The surface that this binder covers has two neighbouring parts: a helical face with exposed hydrophobic and polar side chains, and a pair of strands joined by a short loop. It belongs to a DprA winged helix domain-containing protein from an unclassified Nitrospira, and the sequence shown may be just one domain.

Target: MREHKPITGQILESLQGSSECEFETLVTRLPQFTWLELNAEVSRLSRLGEITITRGVGTYTIKSTAVPH

Starting design, a helical minibinder of 81 residues: SFAILFEFLKKMLSILDEFIQAASNGEEVPDEDVENLLEYLESKLEAKVKGIEDPEERREIYKSILKMFREMIKEIKKLMQ

Backbone model:
Amino acid sequence: MREHKPITGQILESLQGSSECEFETLVTRLPQFTWLELNAEVSRLSRLGEITITRGVGTYTIKSTAVPH
Amino acid sequence: SFAILFEFLKKMLSILDEFIQAASNGEEVPDEDVENLLEYLESKLEAKVKGIEDPEERREIYKSILKMFREMIKEIKKLMQ
């Protein structure tokens, strides 16, 4: 039996299809991880260029950088 | 209404508690993650209080809650030392 997917893989799978995802939606979809854990990994992936983060008043959204236009 | 604001506070305090528990357990919590938390809390609070019509009440509620958030952030940082 395969091990469960790591937090990185689950985040990236949740972002497939190129839609923007509110961070709170990600937290809801992945209840096995805490807000802290998800925020830490999202921040790491952003530093690596794997995702793009948009922050603002009432806004915390993430988008996969790998999706072409 | 107070019910909507109270539910908001419960959610934000739950997140703050995650950080307090992590820091208390000796888990590594990078400064960047704590700064991201504060930015998130400030952003959500600002959006939430916009529903309050009275500008003076809105300002006072914002300041009171933000002060509470900042005090809890200080506790997280103290626990990280």

Nothing here is measured; every structure and outcome is a computed prediction.

Binder helix 1 lies against target Thr34, Trp35 and Leu36. Binder helix 2 also touches Trp35, then runs along to the target loop at Val57 and Gly58. Mutations always refer to the binder. Each candidate is built on the current lead, initially the starting design, and its mutations are carried forward only if it ranks higher.

## Candidate 1

In L45F/E46N/I52L/P55A, only Glu46 of helix 2 has a steady partner beforehand, target Val57. In silico, the set should lower affinity sharply. No reliable pose emerges. The Val57 contact may matter, but the other three mutations could equally disturb the binder's own fold.

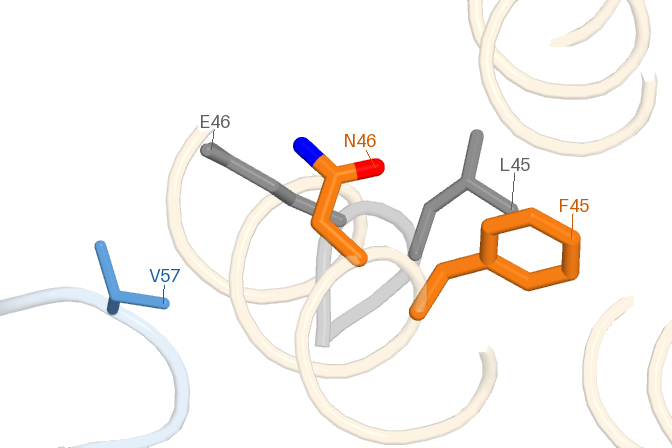
E46N and L45F near target Val57, with old side chains in gray, new ones in orange and target residues in blue. These views use one predicted model apiece and draw its polar contacts as dashes; only those that persist from model to model count as bonds in the text.

## Candidate 2

E32D/S43V alters two helix 2 residues: Glu32 forms a salt bridge with target Arg47, and Ser43 hydrogen-bonds to the target backbone at Gly56 and Gly58. The prediction classes this mutant as affinity-reducing. Asp32 loses the bridge, probably through shorter reach. Val43 rests against target Gly58 and Thr59 but has no hydroxyl to offer the backbone.

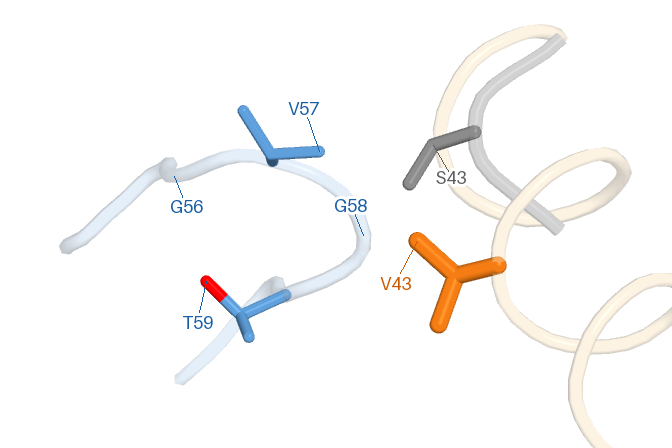
S43V beside target Gly56, Val57, Gly58 and Thr59.

## Candidate 3

D33N/E39A removes two negative charges from helix 2, where Asp33 grazes target Asn39 and Ala40, and Glu39 grazes target Arg55. The modelled interface is likely worse than the current lead's. Its geometry is uncertain, though weaker attraction to the target's arginines is a plausible cause.

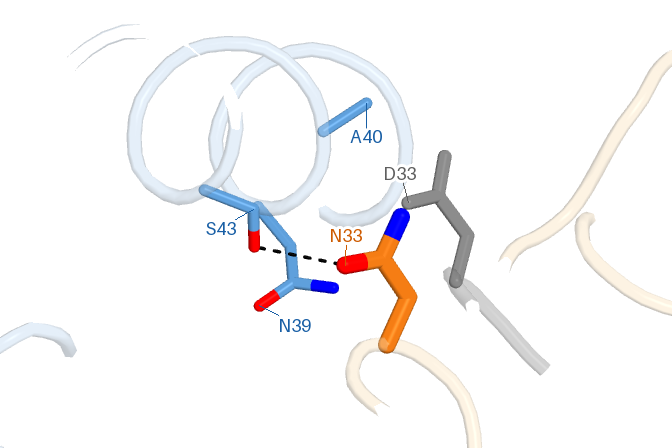
D33N near target Asn39, Ala40 and Ser43.

## Candidate 4

I15T/K50E replaces Ile15 of helix 1, which leans on target Trp35, and Lys50 of helix 2, which just reaches target Val57. Introduced into the current lead, the pair produces a large predicted loss in binding. The binder cannot be placed confidently. Threonine, smaller and more polar, may cover the tryptophan poorly, although its effect is not isolated.

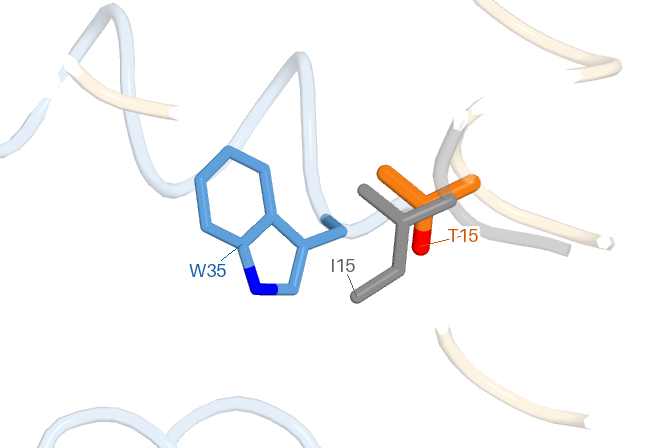
I15T beside target Trp35.

## Candidate 5

A22F/K44N changes Ala22 of helix 1, in faint contact with target Leu36, and Lys44 of helix 2, salt-bridged to target Glu24. With these mutations, the modelled interaction is severely undermined. There is no dependable pose to inspect; phenylalanine might crowd the interface, and asparagine is a poor helix former.

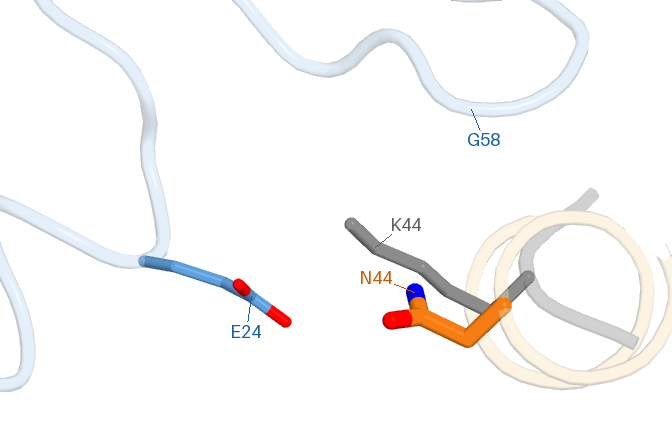
K44N near target Glu24 and Gly58.

## Candidate 6

F19V/N36T affects Phe19 of helix 1, which covers target Trp35 and Leu36, and Asn36 of helix 2, which brushes target Asn39, Ser43 and Arg55. By computation, affinity should fall steeply. The binder's placement is unresolved. Valine offers less hydrophobic surface, and both new residues are beta-branched, which may destabilize their helices.

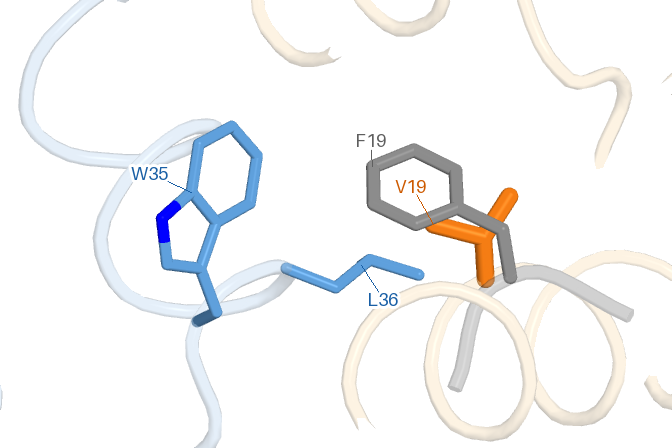
F19V, laid onto the earlier design's pose, with target Trp35 and Leu36.

## Candidate 7

E18N/E32Q neutralizes two glutamates. Glu18 of helix 1 touches target Thr34 and Trp35 and hydrogen-bonds to the backbone of Trp35 and Leu36, while binder Glu32 pairs with target Arg47. The mutant is predicted to be strongly affinity-reducing, and yields no trustworthy pose. A carboxylate suits both exposed backbone NH groups and arginine, so either substitution could be costly.

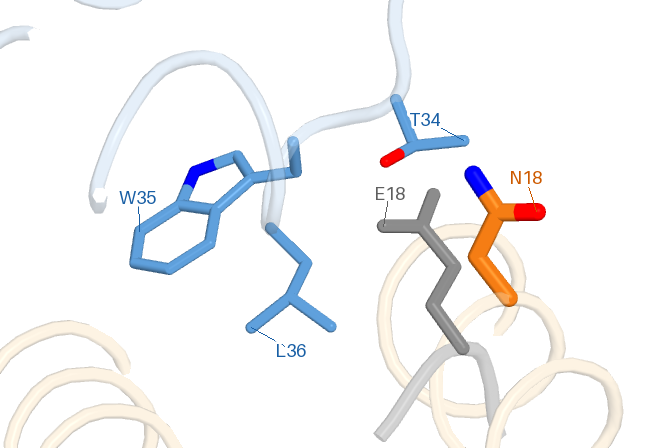
E18N near target Thr34, Trp35 and Leu36.

## Candidate 8

In L16I/N36D/E46K/G51S, binder Leu16 and Gly51 start without steady partners, Asn36 skims target Asn39, Ser43 and Arg55, and Glu46 lies against target Val57. The predicted interface is far better than the current lead's, and all four mutations are carried forward.

Asp36 hydrogen-bonds to target Asn39 and Ser43 and forms a salt bridge with Arg55, while binder Lys46 keeps the Val57 contact. The new polar network is the most visible explanation, but four simultaneous changes leave the credit shared.

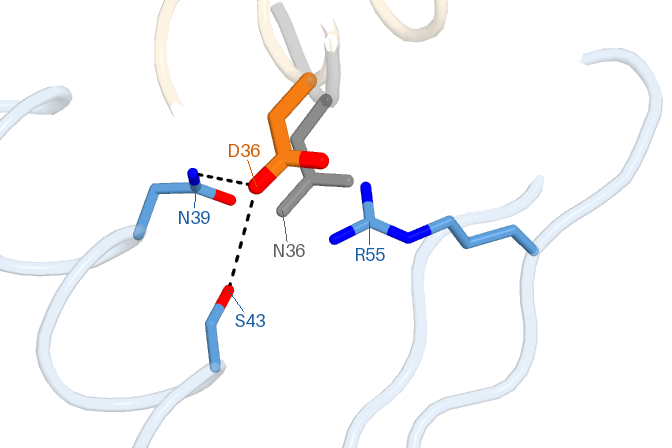
N36D with target Asn39, Ser43 and Arg55.

## Candidate 9

D36N/K46E reverts Asp36, the centre of that network, and Lys46, the neighbour of target Val57. Placed in the current lead, these mutations produce a predicted loss in binding. Asn36 keeps only the hydrogen bond to target Ser43, whereas Glu46 still meets Val57. The contacts therefore point to position 36, without separating it from the charge reversal at 46.

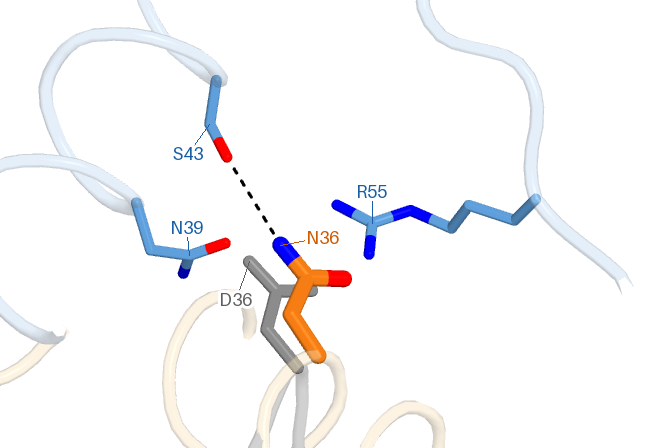
D36N with target Asn39, Ser43 and Arg55.

## Candidate 10

L37F/E39Y/Y40W/K46W puts large aromatics along helix 2. Beforehand, Leu37 touches target Trp35, Glu39 grazes target Arg55, and Lys46 meets target Val57; Tyr40 hydrogen-bonds to target Glu24 and sits against Trp35 and Tyr60. The interaction is expected to be greatly undermined.

Tyr39 gains hydrogen bonds to the target backbone and Trp40 reaches target Phe23. However, the hydrogen bonds to target Glu24 and Ser43 vanish, as do the Arg47 bridge and the contacts of binder positions 19 and 46 with Trp35 and Val57, respectively. The added bulk seems to unseat the binder.

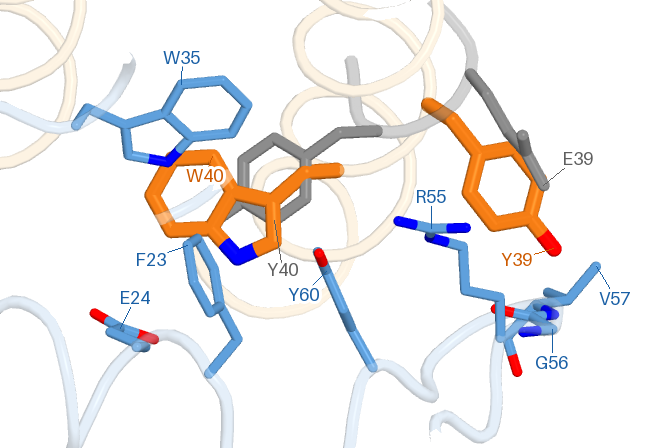
Y40W and E39Y among target Phe23, Glu24, Trp35, Arg55, Gly56, Val57 and Tyr60.

## Candidate 11

K44M/E75K replaces Lys44, salt-bridged to target Glu24, and Glu75 of helix 3, which has no steady target partner. In silico, the pair should raise affinity, and this candidate becomes the current lead.

Met44 settles against target Gly58 and Thr59, while binder Asp36 loses its bridge to Arg55. Exposed salt bridges compete with water, so flexible nonpolar packing may be worth more here, though E75K could also contribute.

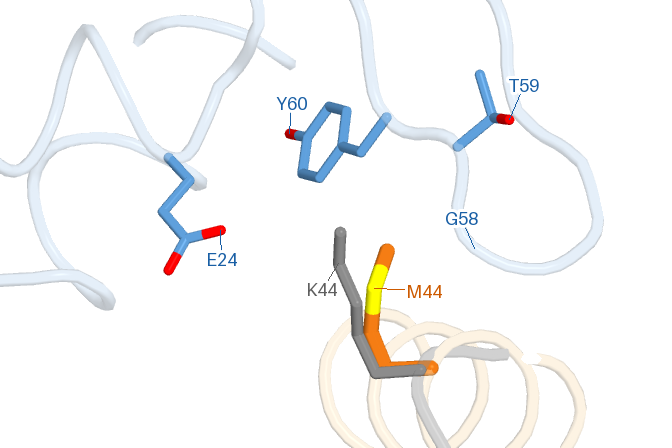
K44M near target Glu24, Gly58, Thr59 and Tyr60.

## Candidate 12

I16L/D36N/M44K/K46E restores four starting residues. In the current lead, Ile16 lacks a steady partner, Asp36 hydrogen-bonds to target Asn39, and Met44 and Lys46 cover target Val57 through Thr59. The computed classification is strongly affinity-reducing.

Lys44 regains target Glu24 and Asn36 shifts to target Ser43 and Arg55, but binder Ser43 loses its backbone-to-backbone hydrogen bond with target Gly58. This suggests that holding Asn39 and the loop outweighs the restored salt bridge.

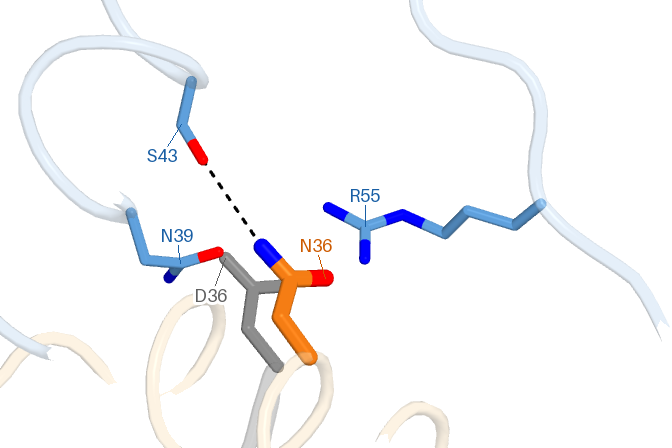
D36N beside target Asn39, Ser43 and Arg55.

## Candidate 13

I15W/D36Q enlarges Ile15, which rests on target Trp35, and Asp36, bonded to target Asn39. The modelled interface is likely worse than the current lead's. Trp15 additionally reaches target Glu24 and Val27, and Gln36 keeps the hydrogen bond, but binder Glu18 loses part of its hold on Trp35 and Leu36. A nudged helix 1 or the missing charge could be responsible.

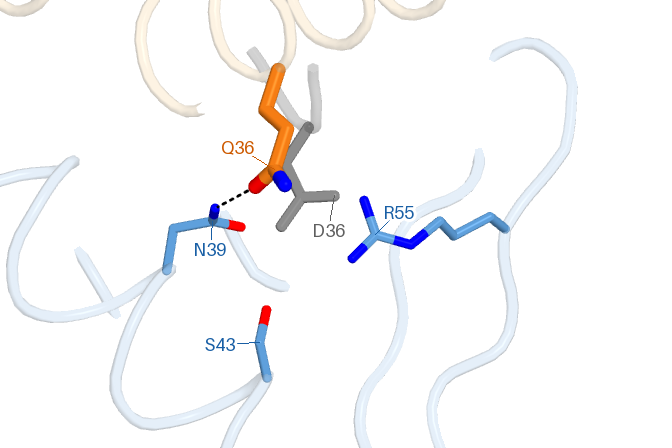
D36Q with target Asn39, Ser43 and Arg55.

## Candidate 14

D36Y/M44V exchanges Asp36, the partner of target Asn39, and Met44, which lies on target Gly58 and Thr59. Introduced into the current lead, the pair produces a large computed loss in binding. No convincing pose remains. Tyrosine may be too bulky for the polar patch, and valine too short to reach the loop.

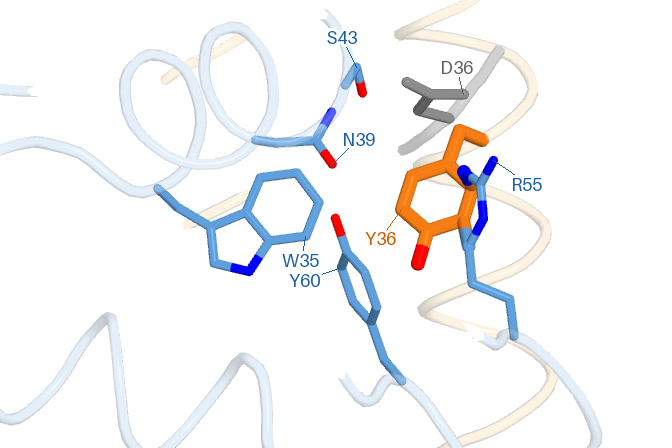
D36Y among target Trp35, Asn39, Ser43, Arg55 and Tyr60.

## Candidate 15

F19I/E39Q changes Phe19, spanning target Trp35 and Leu36, and Glu39, marginally in contact with target Arg55. As a result, the predicted interaction is undermined. Ile19 retains only Leu36, Gln39 has no steady partner, and binder Glu18 loses its hydrogen bonds to the target backbone. The aromatic ring probably helps seat helix 1.

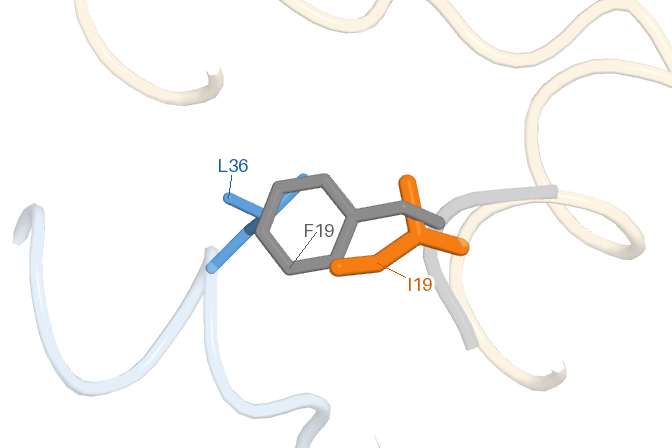
F19I beside target Leu36, with the old binder laid onto the new pose.

## Candidate 16

F19R/K46R puts arginine in place of Phe19, on target Trp35 and Leu36, and Lys46, on target Val57. In silico, affinity should drop sharply. The binder finds no clear placement. Lysine to arginine is conservative, so a charge against the hydrophobic patch is the likelier cause.

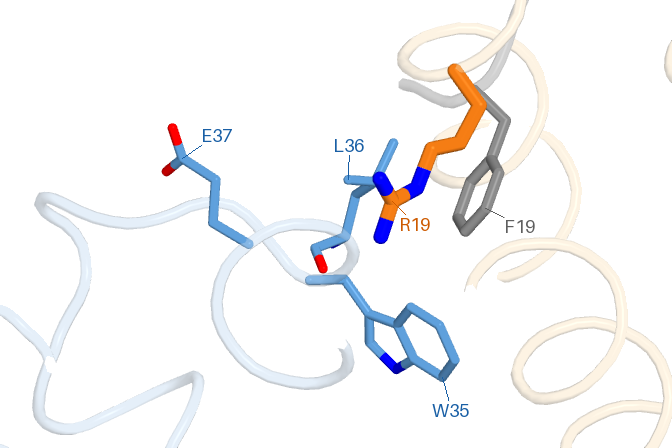
F19R, laid onto the earlier design's pose, with target Trp35, Leu36 and Glu37.

## Candidate 17

D36L/Y40W replaces Asp36, hydrogen-bonded to target Asn39, and Tyr40, nestled against target Trp35 and Tyr60. The mutant is predicted to be strongly affinity-reducing. Binder Leu36 touches target Arg55, but its side chain cannot hydrogen-bond. Trp40 keeps both aromatic partners and touches target Glu24, while binder Glu18 and Met44 lose contacts. Lost polarity and extra bulk may both count.

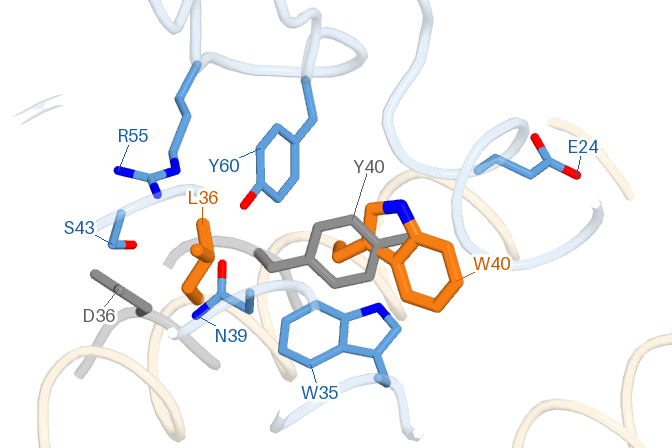
Y40W and D36L with target Glu24, Trp35, Asn39, Ser43, Arg55 and Tyr60.

## Candidate 18

P30T/E60R changes Pro30, in the loop before helix 2, and Glu60, in helix 3; neither steadily contacts the target. The modelled interface is likely better than the current lead's, and both mutations are kept.

The new residues also lack steady partners. Binder Asp36 gains packing against target Asn39, while binder Glu18 and Val29 lose some contacts. These shifts do not explain the gain, which may arise within the binder itself.

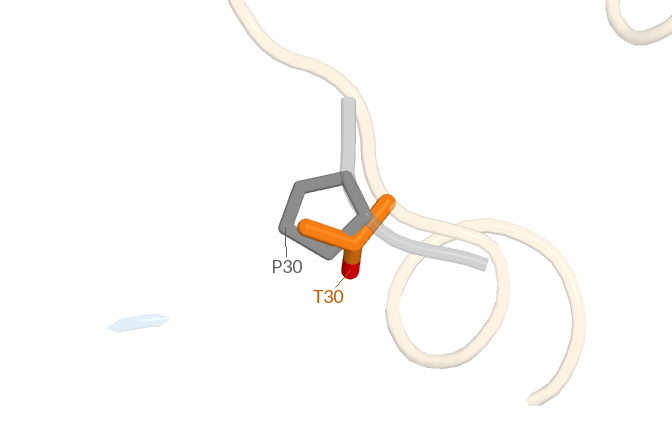
P30T, with no target residue close enough to be drawn.

## Candidate 19

I15M/E18H/V29Y/M44H alters Ile15, on target Trp35; Glu18, on target Thr34 and the Trp35 backbone; loop residue Val29, just reaching target Leu36; and Met44, on target Gly58 and Thr59. In the current lead, the set produces a large predicted loss in binding.

Met15 keeps Trp35 and Tyr29 covers target Leu36 and Ala40, but His18 loses the backbone hydrogen bond and His44 loses Thr59. Binder Phe19 also leaves Trp35, and binder Glu27 approaches the like-charged target Glu37. Several penalties probably add up.

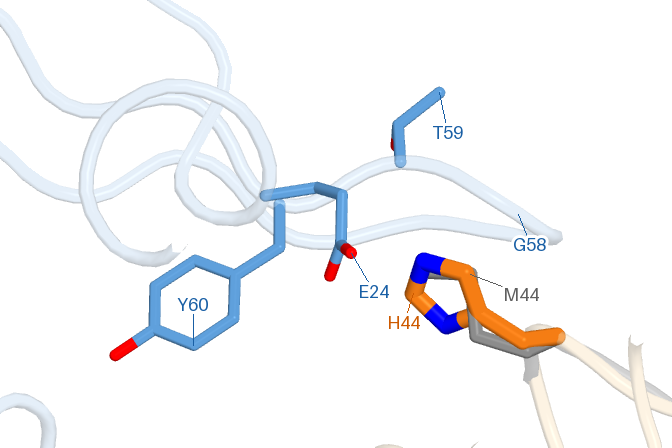
M44H near target Glu24, Gly58, Thr59 and Tyr60.

## The final design

The overall best is candidate 18, which carries L16I/P30T/N36D/K44M/E46K/G51S/E60R/E75K. It ranks far above the starting design, and its interface is predicted with confidence.

Final sequence: SFAILFEFLKKMLSIIDEFIQAASNGEEVTDEDVEDLLEYLESMLKAKVKSIEDPEERRRIYKSILKMFREMIKKIKKLMQ

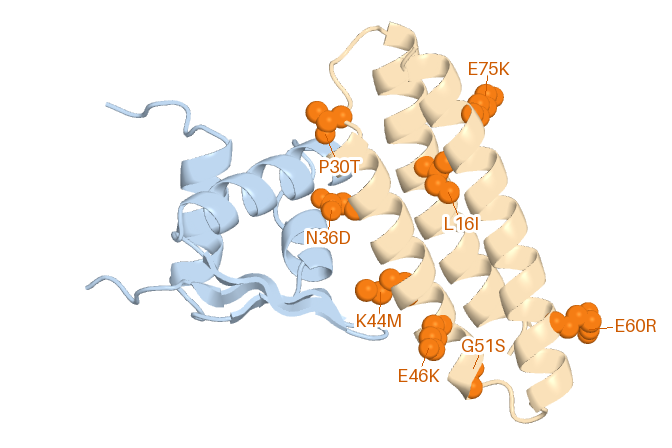
The final complex, with the target in pale blue, the binder in pale orange and side chains that differ from the start as orange spheres.

## What this target wants

The predictions favor a close hydrophobic fit around target Trp35, supplied by binder Ile15, Phe19, Leu37 and Tyr40. Phe19 also covers target Leu36, and Tyr40 reaches target Tyr60 and Glu24.

Around that core they favor carboxylates: binder Glu18 for the Trp35 backbone, Glu32 for target Arg47, and the short Asp36 for target Asn39 and Ser43. Along the target loop, they favor binder Ser43 for hydrogen bonds to the backbone, flexible Met44 against Gly58 and Thr59, and binder Lys46 and Ala47 against Val57.

They disfavor shrinking or charging binder position 19, tryptophan at 15 or 40, and removing the interface carboxylates, even when new contacts appear in exchange. Because every candidate combines mutations, each of these single-position preferences remains an inference.